Scientist: The target is a MarR family winged helix-turn-helix transcriptional regulator from Bacillota: MDAPDKKEFIFGSIFLLANRLQVLGDRWDSDITMKQWFLIVMIAQFKESPPTLSEVAEFMGSSRQNVKQLALKLQKRNFLCIEKDAKDSRALRLLLTEECQEFFLKRQEREQAFLAELYKGISETRLNEVYQGIYQLGENVFEMDEKSKGGKRI

The starting minibinder is: MKTYKELYEEFRDEAYDAIKRNGAKDADKKYEIVLEVYERYKKEGITESAFFSVLLGASILYR

Colleague: Every structure and every effect on binding here is computed by a predictive model, not measured.

Scientist: What does Y31N, in the binder's second helix, do?

Colleague: It is predicted to impair binding severely. The tyrosine rests against target Y131, and with asparagine the model cannot place the binder reliably. A small amide probably cannot replace the contact between aromatic rings.

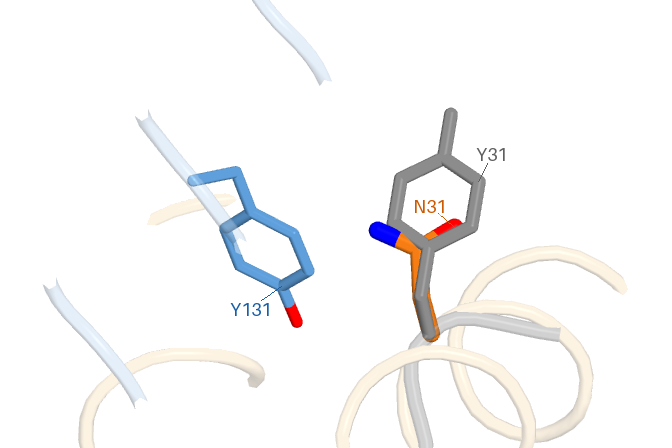
Binder Y31N beside target Y131, with the old side chain gray, the new one orange and target residues blue. These views use one predicted model apiece and draw its polar contacts as dashes; the text goes by what most predictions agree on, which may be fewer bonds.

Scientist: How about D28H in helix 2, with L55D and S59K in helix 3?

Colleague: That comes out far behind in the prediction. Originally, binder D28 hydrogen-bonds to target Q132, while L55 and S59 lie against target Y131 and Y135. The variant has no dependable binding geometry. Burying charges against those rings may be costly, but the mutations aren't separated.

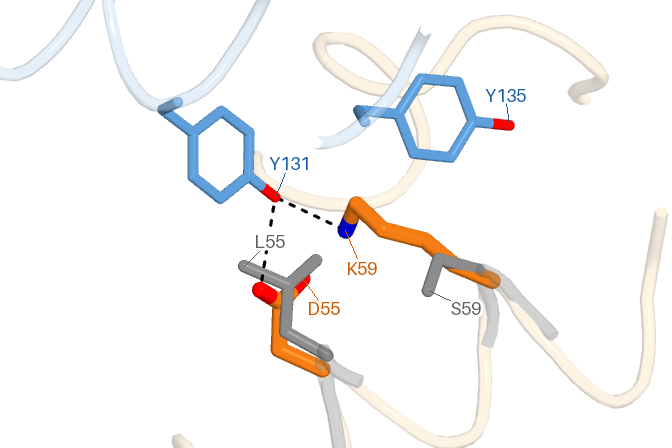
S59K and L55D with target Y131 and Y135.

Scientist: And G45A, in the loop before the binder's third helix?

Colleague: The calculation strongly disfavors it. Glycine only grazes target L105, and the variant yields no trustworthy complex, so contacts don't explain this. Perhaps the loop needs a backbone shape that glycine adopts more easily.

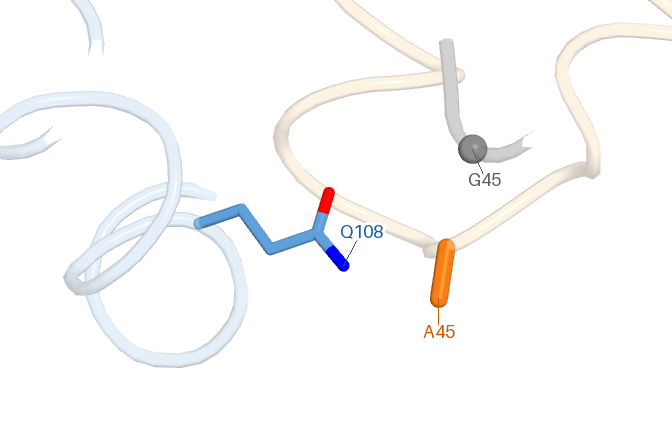
G45A overlaid on the earlier design's pose, near target Q108.

Scientist: What happens with L55I?

Colleague: It is predicted to impair binding. Isoleucine hardly reaches target Y131, where leucine fits snugly. Binder F52 also loses contact with target W37, and binder G57 its backbone hydrogen bond to target Q45. Shape seems to matter here as well as hydrophobicity.

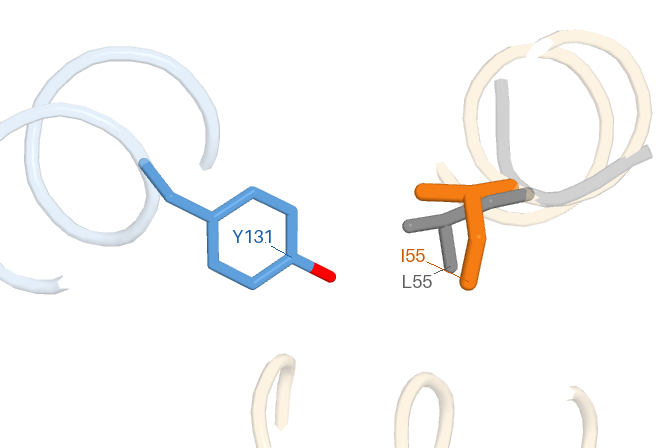
L55I beside target Y131.

Scientist: What about Y16H, in the binder's first helix?

Colleague: It is predicted to improve binding, and this variant becomes the current lead. Tyrosine hydrogen-bonds to target Q45, whereas histidine only brushes it, and binder R63 now sits near the similarly charged target R153. Neither change explains the gain.

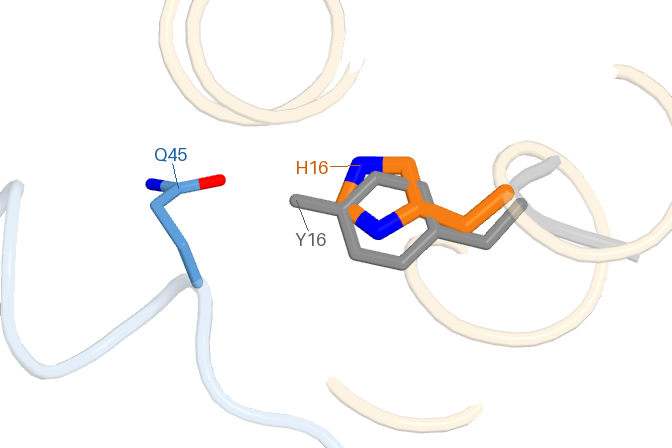
Y16H beside target Q45.

Scientist: From that lead, how do K5R, H16F and K30I fare together?

Colleague: They are predicted to be very damaging. Binder residue 5 trades contact with target E98 and Q101 for a hydrogen bond to the backbone of target L96. Phenylalanine, like histidine, skims target Q45. Isoleucine still touches target Y135 but cannot make lysine's hydrogen bond, and binder K25's backbone bond to that tyrosine goes too. No single mutation can be blamed.

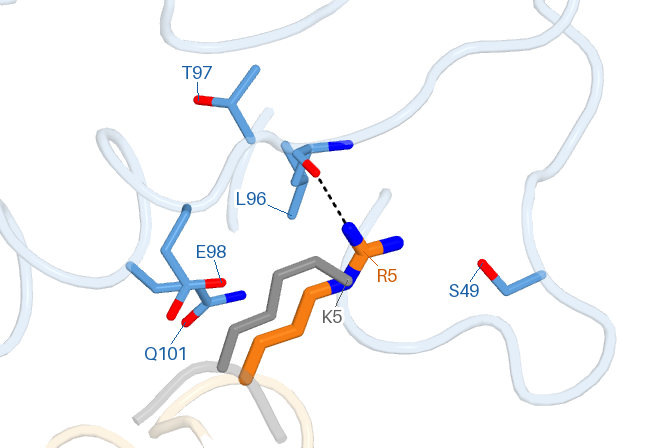
K5R with target L96, T97, E98 and Q101.

Scientist: And A27M, in the binder's second helix?

Colleague: It falls far behind the current lead in the prediction. Methionine still touches target Y131 and Y135, but alanine's backbone hydrogen bond to Y131 disappears. Binder K30 and E48 also lose their packing against target Y135 and Q112, respectively. The extra bulk may keep the helix from seating closely.

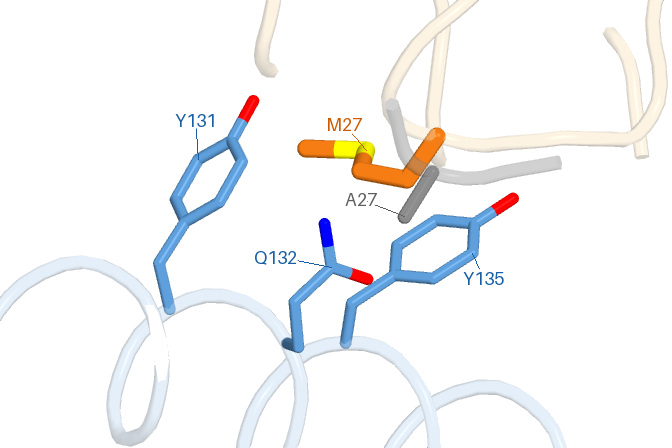
A27M among target Y131, Q132 and Y135.

Scientist: What if K5R comes with A27R and K30A?

Colleague: That is strongly disfavored by the calculation, with no reliable placement. In the current lead, binder K5 meets target E98 and Q101, while A27 and K30 engage the target's Y131 and Y135 patch. Crowding by arginine and removal of lysine's hydrogen bond are both plausible causes.

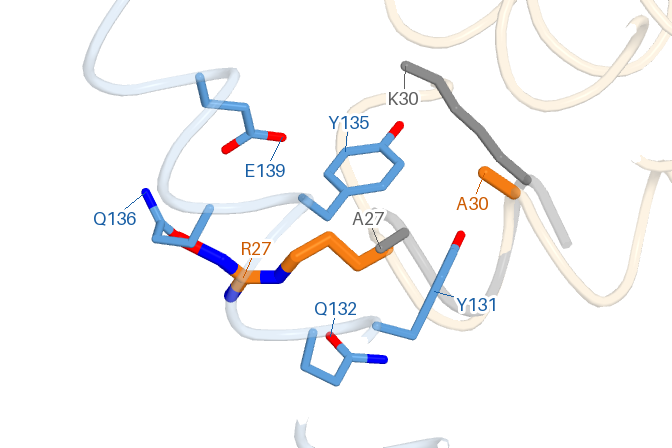
A27R and K30A near target Y131, Q132, Y135, Q136 and E139.

Scientist: How does R12I, in helix 1, turn out?

Colleague: Predicted binding is much weaker. Arginine hydrogen-bonds to the backbone of target A44 and F46 and lies along Q45. Isoleucine has no side-chain donor and scarcely reaches A44 or Q45. Binder H16 gains a hydrogen bond to target Q45, but binder Y8 and K25 lose theirs to target A44 and Y135. I infer that arginine anchors this helix.

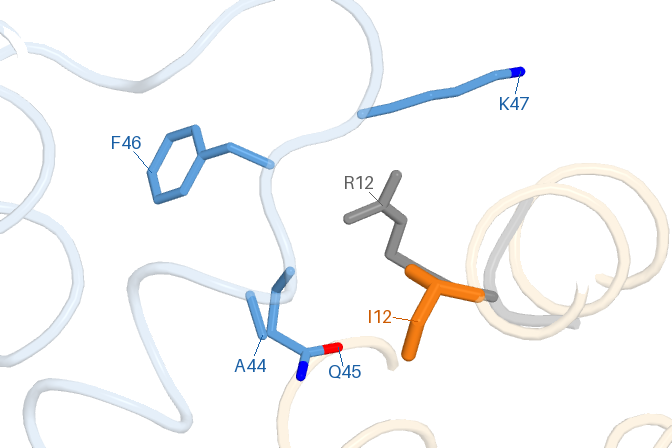
R12I with target A44, Q45, F46 and K47.

Scientist: What about Y4H, A27V and E48L, one in each binder helix?

Colleague: The trial comes out far behind, with no convincing predicted complex. In the current lead, binder Y4 covers target Q101 and L105, A27 nestles against target Y131 and Y135, and E48 touches target Q112. Valine could crowd position 27, although its share is unknown.

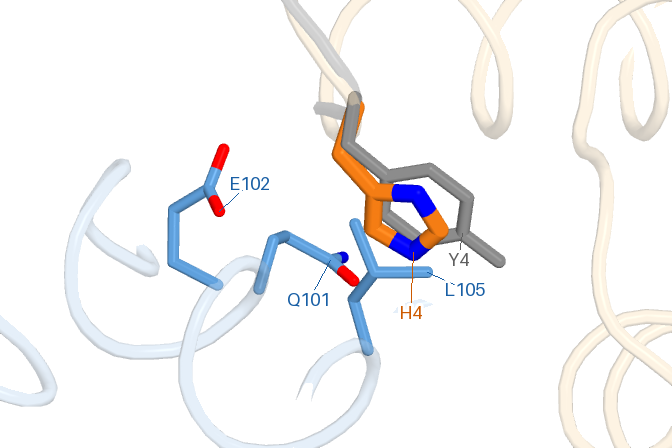
Y4H overlaid on the earlier design's pose, with target Q101, E102 and L105.

Scientist: And E48Q alone?

Colleague: It is predicted to be tolerated, finishing about level, and isn't carried forward. Glutamine touches target Q112 as glutamate does, suggesting that the negative charge is dispensable. Binder R63 is no longer close to target R153, without evident benefit.

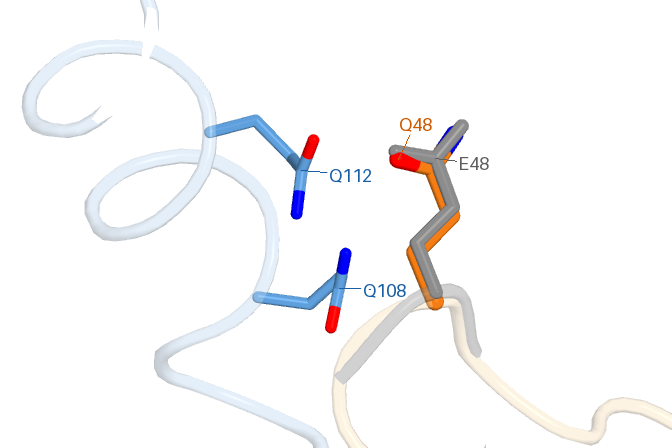
E48Q with target Q108 and Q112.

Scientist: What does S53K do, further along helix 3?

Colleague: The calculation disfavors it. Lysine reaches target V41 and keeps the backbone hydrogen bond to target Q45, but serine's side-chain bond to Q45 is lost, as is binder E48's contact with target Q112. A short hydroxyl group seems to suit this spot better.

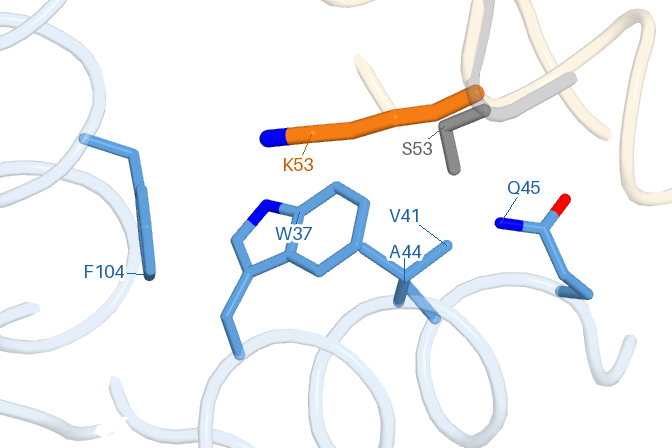
S53K among target W37, V41, A44, Q45 and F104.

Scientist: Suppose the mutations are K5P, R12F and L61H?

Colleague: Together they are predicted to impair binding greatly. Proline touches target E98 but no longer Q101. Phenylalanine lies against target Q45, F46 and K47 without arginine's bonds to the backbone. Histidine hydrogen-bonds to target Q45 but gives up leucine's contact with target F59. Binder D17 also loses its salt bridge to target K47. New contacts around binder T47 and E48 apparently don't compensate.

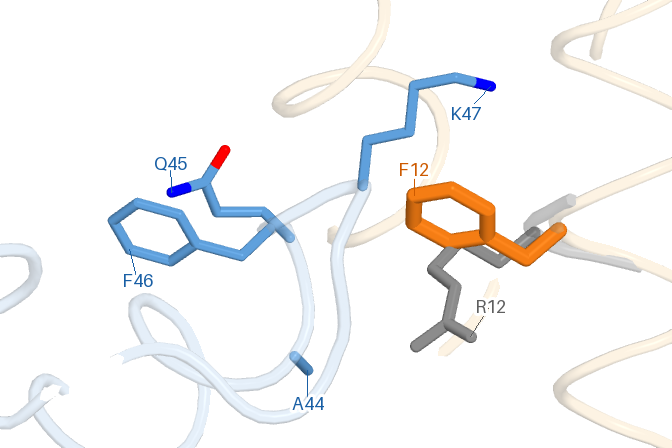
R12F beside target A44, Q45, F46 and K47.

Scientist: And R12Y with G45S and L56M?

Colleague: That set is heavily disfavored, and the model finds no secure arrangement. It removes the binder's hydrogen-bonding arginine and loop glycine, each sensitive on its own, so it says little about replacing L56, which lies against target M42.

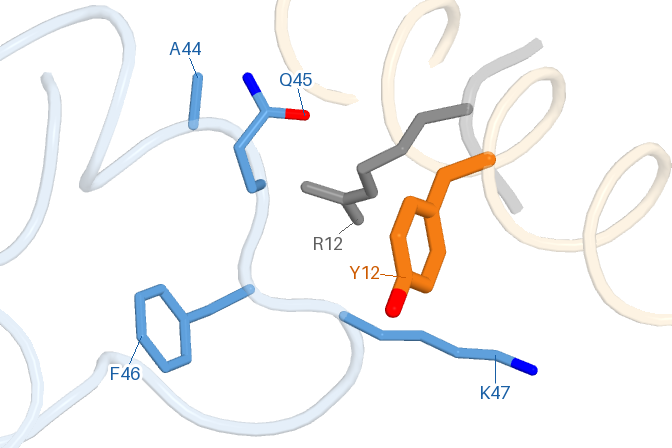
R12Y overlaid on the earlier design's pose, with target A44, Q45, F46 and K47.

Scientist: How about E48G, S49N and S59T, all in helix 3?

Colleague: They are predicted to be advantageous, and join Y16H in the current lead. Binder S49 hydrogen-bonds only to target E111; asparagine keeps that partner and also bonds to target Q108 and the backbone of F104. Glycine gives up target Q112 and just brushes Q108, while threonine keeps serine's contact with target Y135. Asparagine's amide can both donate and accept hydrogen bonds, which may explain the gain, but no variant isolates it.

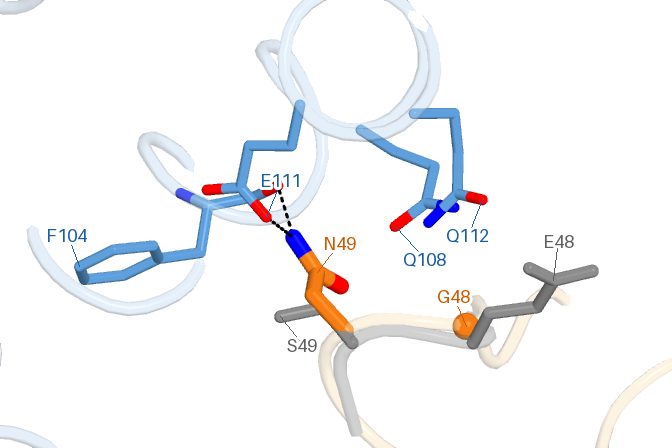
S49N and E48G with target F104, Q108, E111 and Q112.

Scientist: What does K30R do to that lead?

Colleague: It is predicted to be highly damaging. Arginine retains the charge and still leans on target Y135, but lysine's hydrogen bond is gone. Binder G57 loses its backbone bond to target Q45, and binder R63 its packing against target E139. The exact placement of lysine's amine probably matters.

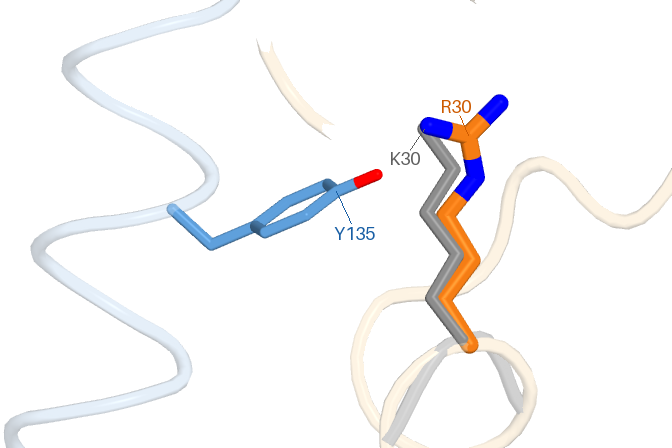
K30R beside target Y135.

Scientist: And K25R, A27K and N49Q together?

Colleague: They come out far behind in the prediction, leaving the binder's position uncertain. In the current lead, the backbones of binder K25 and A27 bond to target Y135 and Y131. Lysine might crowd that close approach, and glutamine might overshoot asparagine's partners, but the effects can't be separated.

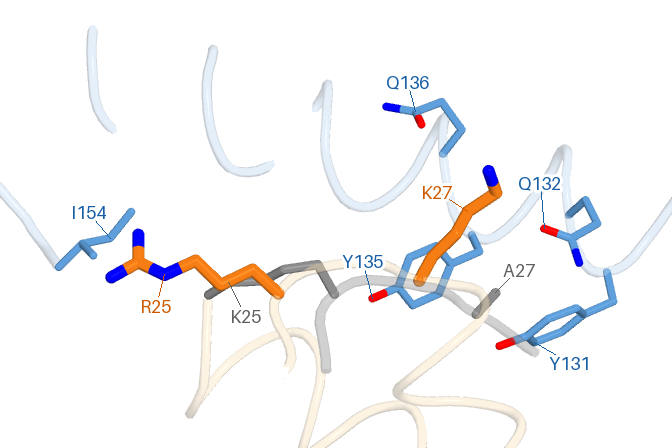
A27K and K25R near target Y131, Q132, Y135 and Q136.

Scientist: What about D26E, L55K and R63A?

Colleague: The calculation sharply disfavors them and gives no credible complex. Binder D26, in a loop, hardly meets target Y135, but L55 presses on target Y131, and R63 touches target F142 and forms a salt bridge with E139. Putting a charge at 55 or removing that bridge could each contribute.

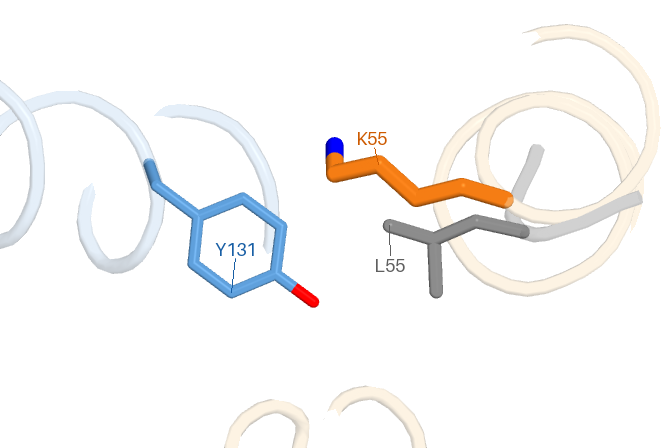
L55K overlaid on the earlier design's pose, beside target Y131.

Scientist: And D13Y, in helix 1?

Colleague: It is predicted to weaken binding substantially. Aspartate sits against target K47, whereas tyrosine finds no consistent partner. Binder T3 loses its hydrogen bond to target E98, and binder Y8 and R12 their packing against target Q101 and Q45. A small acidic residue may suit the neighboring lysine and help position the helix.

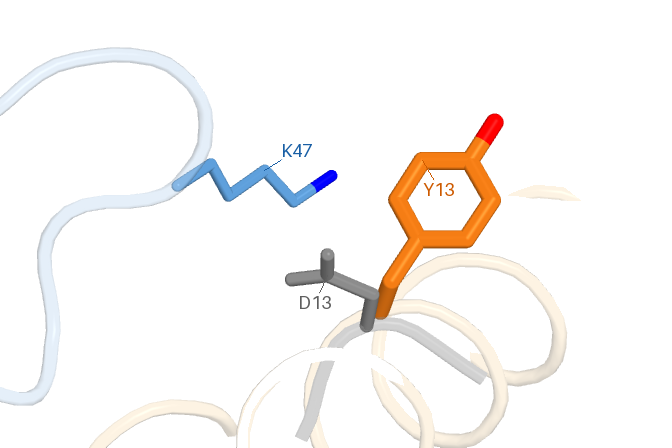
D13Y beside target K47.

Scientist: Which design is best overall?

Colleague: The one carrying Y16H, E48G, S49N and S59T, which is predicted to bind far better than the start: MKTYKELYEEFRDEAHDAIKRNGAKDADKKYEIVLEVYERYKKEGITGNAFFSVLLGATILYR

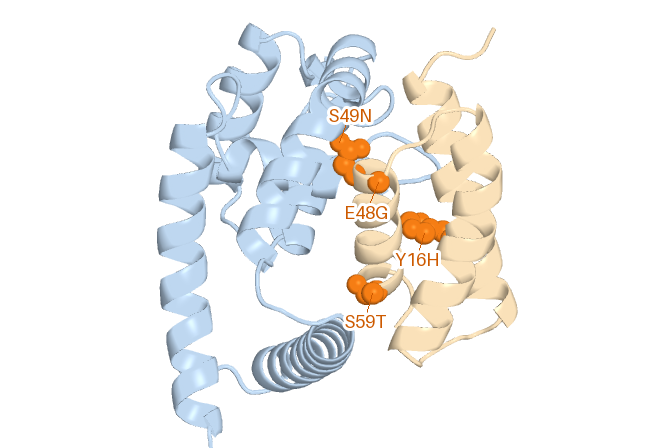
The final complex, with the target pale blue, the binder pale orange and side chains that differ from the start as orange spheres.

Scientist: So what does this target want from a binder?

Colleague: Around target Y131 and Y135, the predictions favor a close fit: a small alanine at binder position 27, a hydrogen-bonding lysine at 30, an aromatic ring at 31 and leucine's shape at 55. Along target A44 to K47, they favor binder R12 bonding to the backbone, a small acid at 13, histidine over tyrosine at 16 and a short hydroxyl at 53. Near target F104, Q108 and E111, they favor binder N49, at least in company with G48 and T59, while the charge at 48 appears optional.

The predictions argue against adding bulk at binder position 27, removing arginine's hydrogen bonds at 12 or replacing the loop glycine at 45. Charges at 55 also look unfavorable, though they appear only alongside other mutations. Even conservative swaps such as L55I and K30R are disfavored, so side-chain geometry seems to matter beyond charge or hydrophobicity alone.